# Editing a nanobody against extracellular matrix protein 1

The surface this nanobody covers is part helix and part loop. It belongs to extracellular matrix protein 1 from Cypriniformes, the order of carps and minnows, and the sequence used may be just one domain of the protein.

Target: MVWTSTILSILILQFISLGGGQNTDPDVLLKSSFPPAQPSLMNLNAICLHGSGRARYPASIFPPSGYAYARRAGNAVNRLEAWFSQCCNEDVARGNGEILCCAKQAWEAALSQFCTEEFSTMTMPHECCERRGEDRWNCFTTQAPNPYYKSLPGNLAPVVPADRIFTWDPNTC

Starting nanobody: DVQLQASGGGSVQAGGSLRLSCVASQNVSDFKSMGWYRQVPGSQRERVALIKDDKITYAGSVEGRFTISRDNAKNSIYLQMNNLKPEDSAVYYCRAREGLIYWGQGTQVTVSS

Predicted starting complex, target first:
């Protein structure tokens, strides 16, 4: 039971550091990150440069039950950040157009997987998942709370490996 | 906006040496990576040498002959090219990356037999 105390201690310390009662609820924490913003030339530099300072949602921060939506939304963020790291890799892209194309495909893939998971529940899916094609993407884009992919000053996110393989198609760029 | 200026190209006989310079408009230590690429007509640019996260890598065709270095005081990187061969003839470009990629102007290197 030692490892669970480490994650709980981090959450408790954050709670204690903030003077109590603040932002221990995973649903509240996700409001600053989900849905992720659509990649664009305006935010691509921050996507690649500041990823280590943006939030991650490892499974260990959630209680065993009662947070199914937050887990799915958190997983989408974790996948996307891991796939952004792939897109920003020196060996993947030759220019900024290719990085952006990869990042856009990663964004669509992460939200498509999120919607697949939303439809697999007995509750109503996320409203944007009920839309199709570009309407779905526009719906997510208008709801994004962090359009410029800002990070928290002085924080380093824990590494959360992607639980899905991501490939992208440079020919559809 | 990031600006890179490459210089030091020229003509040299096979077996000779050249040193390329690339001056950046900001501290070179601020970039995630910097490096040198080269291009012959009709081909894509190929990586020659790269400094990324303090690790240096070289293309196999230049390893042991070329040396990349960084001078933070002069906001510059260099490519020392020794034992030049005619197949090293190309336009050489410096590249910097933070999140985005930036290219310098090319500098021509011509190696005659």
């Amino acid at each position: 039971m030692v490892w669970t105390s480490t994650i709980l201690s981090i959450l408790i310390l954050q709670f204690i550091s903030l003077g109590g009662g603040q932002n221990t609820d995973p649903d509240v924490l996700l409001k600053s990150s989900f849905p992720p913003a659509q990649p664009s030339l305006m935010n691509l530099n921050a996507i690649c440069l500041h990823g280590s300072g943006r939030a991650r949602y490892p499974a260990s921060i959630f209680p065993p039950s009662g947070y199914a939506y937050a887990r799915r939304a958190g997983n989408a963020v974790n996948r996307l950040e891991a796939w952004f790291s792939q897109c920003c890799n020196e060996d993947v892209a030759r220019g900024n157009g290719e990085i952006l194309c990869c990042a856009k495909q990663a964004w669509e893939a992460a939200l498509s997987q999120f919607c697949t998971e939303e439809f697999s529940t007995m509750t109503m899916p996320h409203e944007c998942c009920e839309r199709r094609g570009e309407d779905r993407w526009n719906c997510f884009t208008t709801q994004a709370p962090n359009p410029y992919y800002k990070s928290l000053p002085g924080n380093l996110a824990p590494v959360v490996p992607a639980d899905r393989i991501f490939t992208w198609d440079p020919n559809t760029c | 906006d990031v600006q890179l200026q490459a210089s030091g190209g020229g003509s040299v006989q096979a077996g000779g040496s050249l040193r390329l310079s690339c001056v950046a408009s900001q501290n070179v230590s601020d970039f995630k990576s910097m490096g040198w690429y080269r291009q012959v007509p009709g081909s894509q640019r190929e990586r020659v040498a790269l400094i990324k996260d303090d690790k240096i890598t070289y293309a196999g065709s230049v390893e042991g002959r070329f040396t990349i270095s960084r001078d933070n005081a002069k906001n510059s990187i260099y490519l020392q090219m020794n034992n030049l061969k005619p197949e090293d003839s190309a336009v050489y470009y410096c590249r910097a990356r933070e999140g985005l990629i930036y290219w310098g102007q090319g500098t021509q290197v011509t190696v005659s037999s």

Numbering runs sequentially along each chain and follows no antibody scheme. The target's helices contribute L44, N45, C48, L49, C88, N96 and I99 to the site, and its loops contribute N89, E90, D91, A93, R94 and G95.

Nothing here is measured: the structures are predicted, and each change in binding is a computed judgment of the modelled interface. Every mutant is built from the best design so far, the incumbent, and compared with it. The first incumbent is the starting nanobody, which cannot be placed on the target with confidence.

## 1. R97M

R97M, in the binder's CDR3, is computed to be unfavorable. It exchanges a positive charge for a flexible, nonpolar side chain. Neither version settles reliably on the target, so there are no contacts to explain the result. The starting design remains the incumbent.

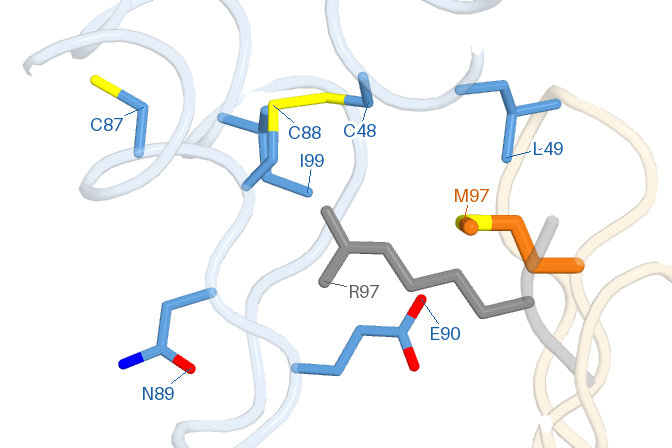
R97M near target C88, N89 and E90, with the old side chain in gray, the new one in orange and target residues in blue. Here and below, any dashes link polar atoms that lie close in one sampled model; a bond that most other predictions lack is treated as absent in the text.

## 2. L100W

L100W, also in CDR3, is predicted to weaken binding. Tryptophan is much bulkier than leucine, but the binder's position stays uncertain with either, so we cannot point to a clash. The edit is dropped.

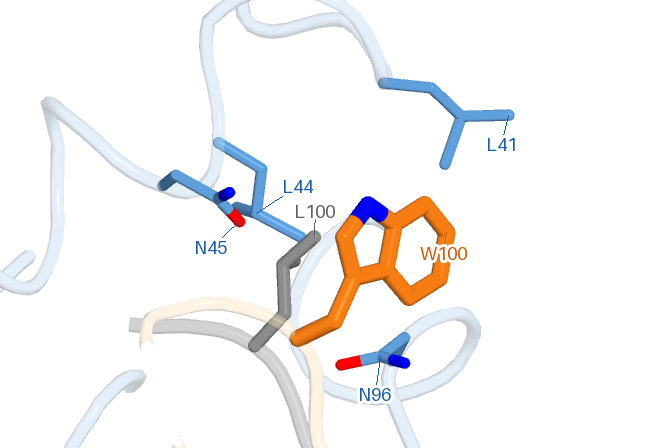
L100W beside target L41, L44, N45 and N96.

## 3. L100I

L100I gives a predicted gain. The binder now has a credible placement, with I100 resting against target L44, N45 and N96 and its backbone hydrogen-bonding to N45. Isoleucine is the same size as leucine but branches closer to the backbone, which suggests that shape matters here beyond hydrophobicity. This mutant becomes the incumbent.

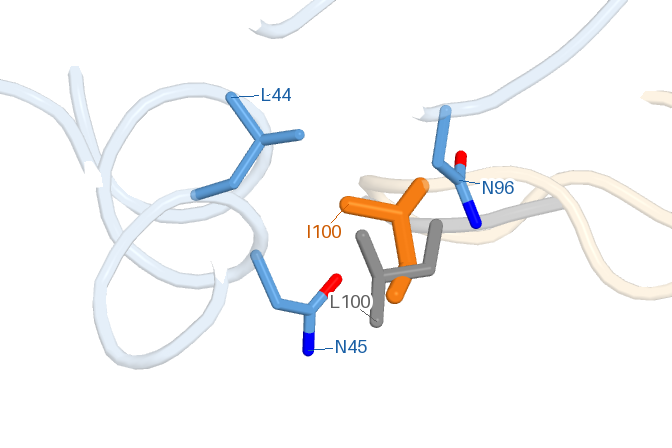
L100I with target L44, N45 and N96.

## 4. R97M

On the I100 background, R97M is predicted to weaken binding greatly. The incumbent's R97 hydrogen-bonds to the backbone of target C88 and lies against target C88 and I99. Methionine cannot donate that bond, and the mutant no longer docks convincingly. Arginine may be an anchor in this background, and it stays for now.

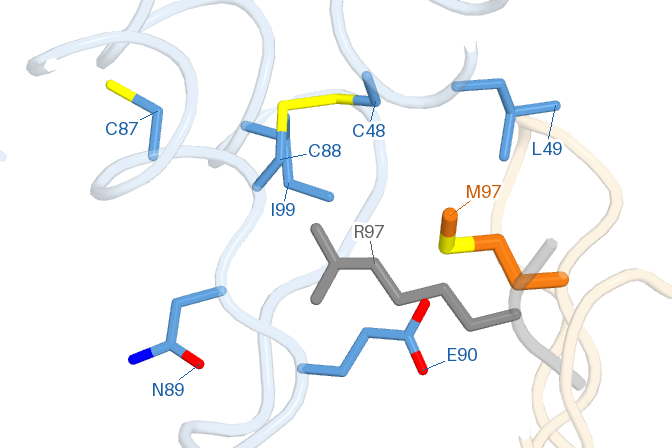
R97M among target C48, L49, C88, E90 and I99.

## 5. R97M and E98Y

Together, the CDR3 edits R97M and E98Y are computed to be favorable. M97 lies along target C88, N89 and E90, while Y98 leans on target L49, as the glutamate did. Elsewhere, binder K32 gains a hydrogen bond to the C88 backbone, and binder S33 and R95 engage target E90 through a hydrogen bond and a salt bridge, respectively.

This mutant differs from the previous one only by E98Y, so tyrosine makes the difference when M97 is present. An aromatic ring plausibly suits a leucine neighbor better than a carboxylate does. Whether M97 itself helps is unresolved, but both edits are carried forward.

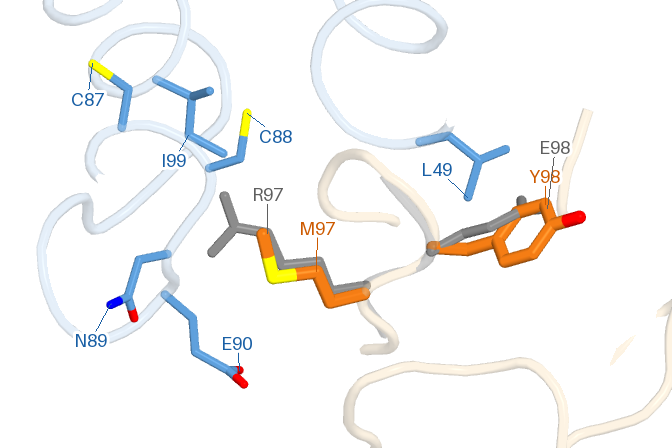
R97M and E98Y with target L49, C88, N89 and E90.

## 6. Y98L

A predicted loss follows from Y98L. Leucine still meets target L49, so the contacts alone do not explain it. Tyrosine's broad, flat ring may cover this spot better than a smaller aliphatic group. The incumbent keeps Y98.

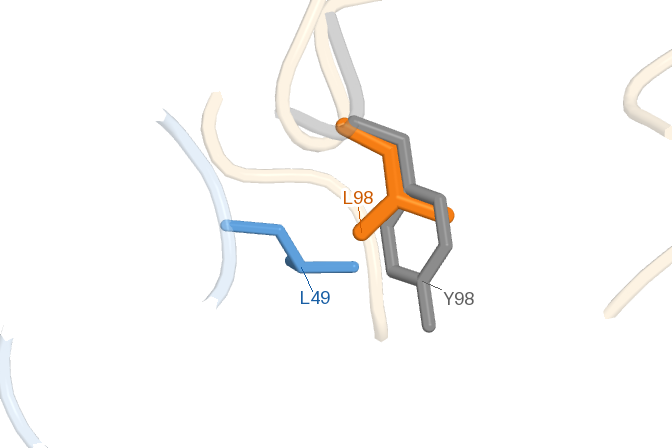
Y98L next to target L49.

## 7. S33G

S33G, in CDR1, is computed to be unfavorable. Glycine has no hydroxyl to offer target E90 and makes no lasting contact. Binder K32 also loses its bond to the target C88 backbone, and M97 leaves target C88 and N89. The serine may therefore help position its neighbors as well as bind the carboxylate, and it is retained.

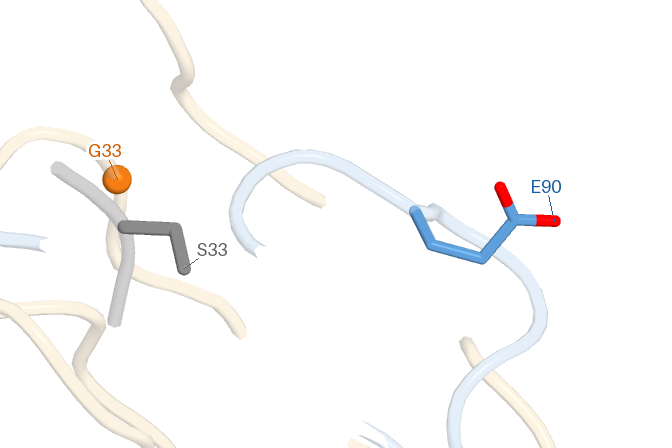
S33G and target E90.

## 8. K52L and Y98E

Combining K52L in CDR2 with Y98E in CDR3 brings a large predicted loss. In the incumbent, K52 forms salt bridges with target E90 and D91, and Y98 rests on target L49. The mutant has no dependable placement. Removing a positive charge near acids and putting a negative one beside leucine could each hurt, but their effects cannot be separated here. Neither edit is kept.

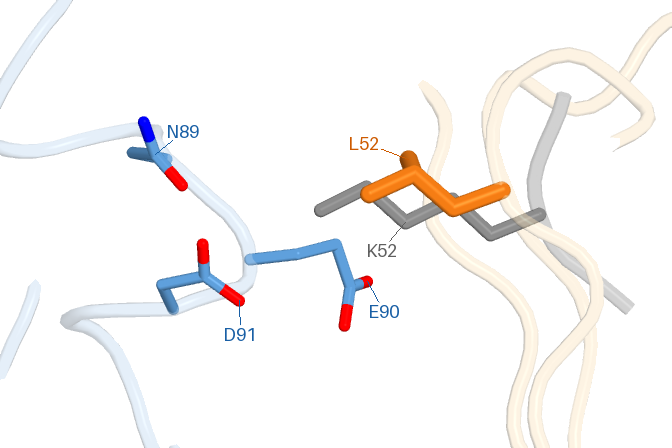
K52L facing target N89, E90 and D91.

## 9. Y102F

Y102F, at the end of CDR3, is predicted to strengthen binding. The edit removes only a hydroxyl, and both rings just graze target N45, so the contacts offer no clear reason. F102 joins the incumbent.

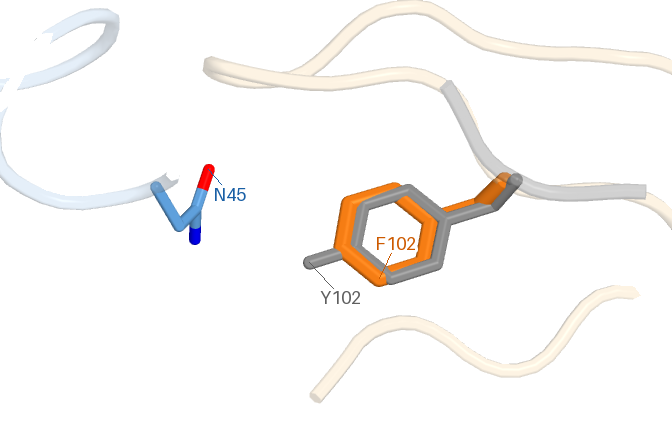
Y102F near target N45.

## 10. L50R

The CDR2 edit L50R is computed to be favorable. Leucine only brushes target E90, whereas arginine forms salt bridges with both E90 and D91. Its long side chain ends in a positive group with several hydrogen-bond donors, a natural partner for adjacent carboxylates. That charge match probably explains the result, and R50 is carried forward.

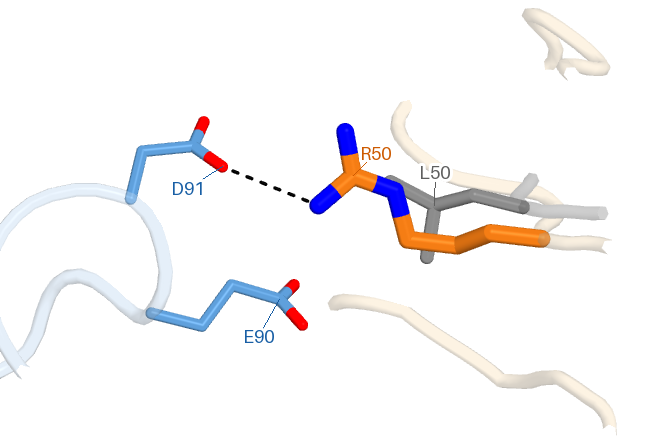
L50R with target E90 and D91.

## 11. S33G and Y98S

S33G in CDR1 with Y98S in CDR3 is predicted to weaken binding sharply. The edits remove the hydroxyl that bonds to target E90 and the ring that covers target L49, and the binder's placement becomes uncertain. S33G alone gave a milder predicted loss, but in an earlier background, so the extra cost cannot be firmly assigned to Y98S. The incumbent stands.

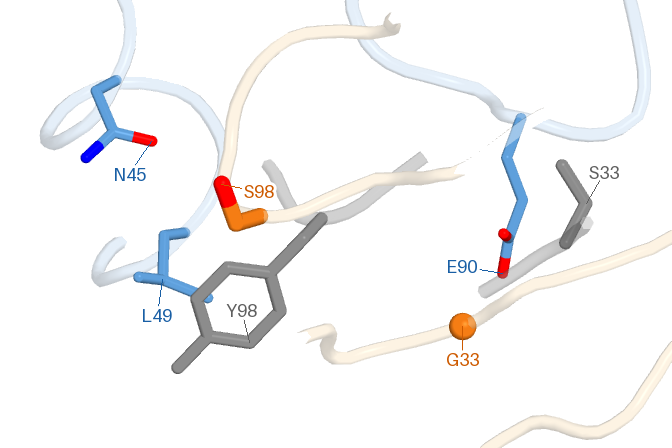
S33G and Y98S with target N45, L49 and E90.

## 12. R95Y and I101Y

The CDR3 pair R95Y and I101Y yields a predicted gain. Y95 replaces arginine's salt bridge to target E90 with a hydrogen bond. Y101 keeps isoleucine's contacts with target G95 and I99 and its backbone bond to N96. It also extends against target E90 and R94 and hydrogen-bonds to the backbones of E90 and A93.

The surroundings shift too. Binder R47, in the framework, gains a salt bridge to E90, R50 settles against E90, and I100 reaches target I99. Meanwhile, binder K52 loses its bridge to target D91, and M97 leaves C88 and N89. Tyrosine's mix of ring and hydroxyl seems suited to this polar loop, though neither edit can be credited alone. Both enter the incumbent.

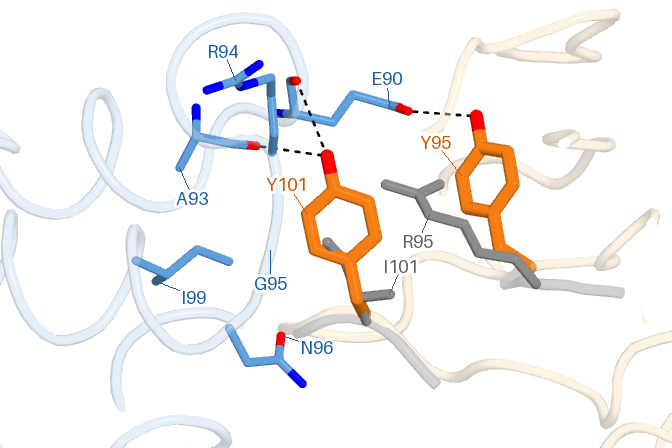
R95Y and I101Y with target E90, A93, R94, G95, N96 and I99.

## 13. Y98L

In this newer background, Y98L is computed to be unfavorable. Leucine preserves the contact with target L49, and binder G99 even gains a backbone hydrogen bond to target N45. The contacts again leave the result unexplained, although the repeat supports a preference for the larger ring. Y98 stays.

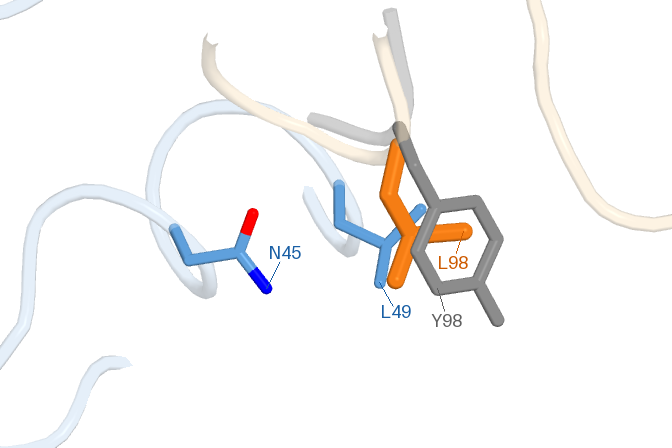
Y98L with target N45 and L49.

## 14. G99T

G99T, in CDR3, produces a large predicted loss. The binder's glycine sits in light contact with target N45, C48, L49 and C88. Threonine hydrogen-bonds to N45 and presses on L49, and binder Y101 picks up target A93. However, I100 loses its backbone bond to N45, Y98 comes off L49, and R50 no longer lies snugly against target E90. The added side chain seems to displace its neighbors, and the edit is discarded.

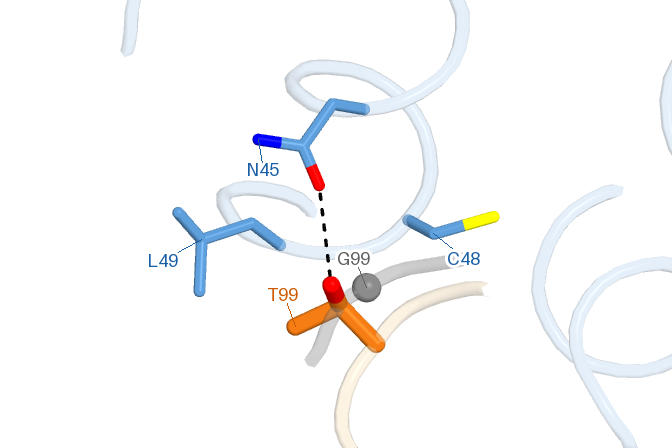
G99T against target N45, C48 and L49.

## 15. G99S

G99S is also predicted to weaken binding greatly. Serine hydrogen-bonds to target N45 and touches C48 and L49, while binder K52 regains its salt bridge to target D91. As with threonine, though, the I100 backbone bond to N45 disappears. Even a small side chain may crowd the helix, or CDR3 may need a backbone shape that glycine adopts most easily. The incumbent keeps G99.

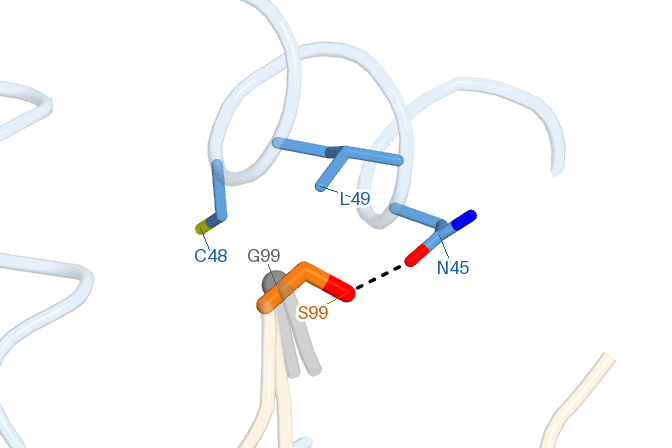
G99S against target N45, C48 and L49.

## 16. Y98G

For Y98G, the prediction is a loss. Glycine only skims target N45 and L49, giving up the ring's packing. New hydrogen bonds from binder K32 to the target C48 backbone, and from the binder G99 backbone to N45, apparently do not compensate. The incumbent is unchanged.

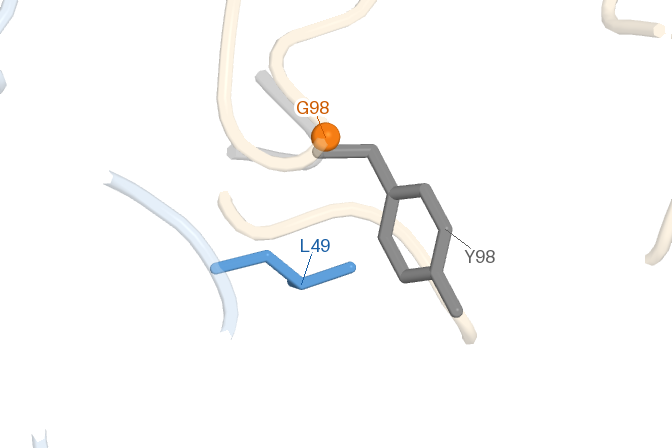
Y98G beside target L49.

## The best design

The best design is mutant 12, which carries L50R, R95Y, R97M, E98Y, L100I, I101Y and Y102F. It represents a large predicted gain over the start, and its interface is modelled with confidence.

Final nanobody: DVQLQASGGGSVQAGGSLRLSCVASQNVSDFKSMGWYRQVPGSQRERVARIKDDKITYAGSVEGRFTISRDNAKNSIYLQMNNLKPEDSAVYYCYAMYGIYFWGQGTQVTVSS

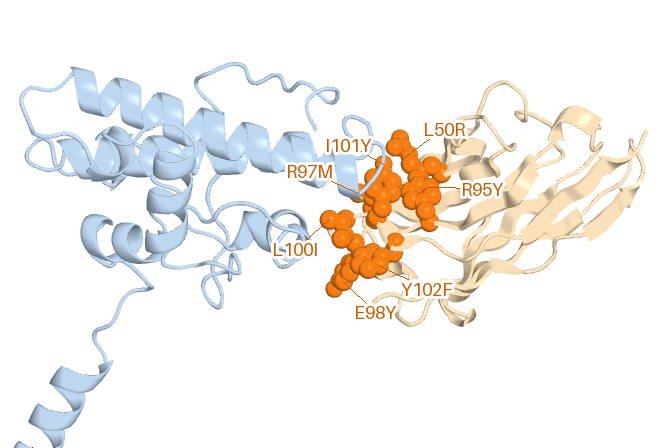
The whole final complex, with the target in pale blue, the binder in pale orange and side chains that differ from the start as orange spheres.

## What this target wants from a binder

At the target's acidic loop, the predictions favor positive charges and hydrogen-bond donors. Binder R47 and R50 form salt bridges with target E90 and D91, the hydroxyls of S33 and Y95 bond to E90, and M97 lies against it. Framework Q44 adds a hydrogen bond to target R94. Binder Y101 spans loop and helix, pairing ring contacts with bonds to the target backbone, although it was only tested alongside Y95.

Along the helices, the predictions favor a close fit from CDR3: tyrosine at 98 over target L49, glycine at 99, and isoleucine at 100 against target L44, N45, C48, N96 and I99, with its backbone bonded to N45. Phenylalanine is preferred to tyrosine at binder position 102, for no evident reason.

The predictions argue against adding serine or threonine at binder position 99, shrinking the ring at 98, removing the hydroxyl at 33, or introducing methionine at 97 while 98 is still glutamate. Tryptophan at 100 also fares poorly, though only an uncertain model speaks to it. Above all, they favor edits that leave the neighbors well seated, since a new hydrogen bond can come with a predicted loss when established contacts give way.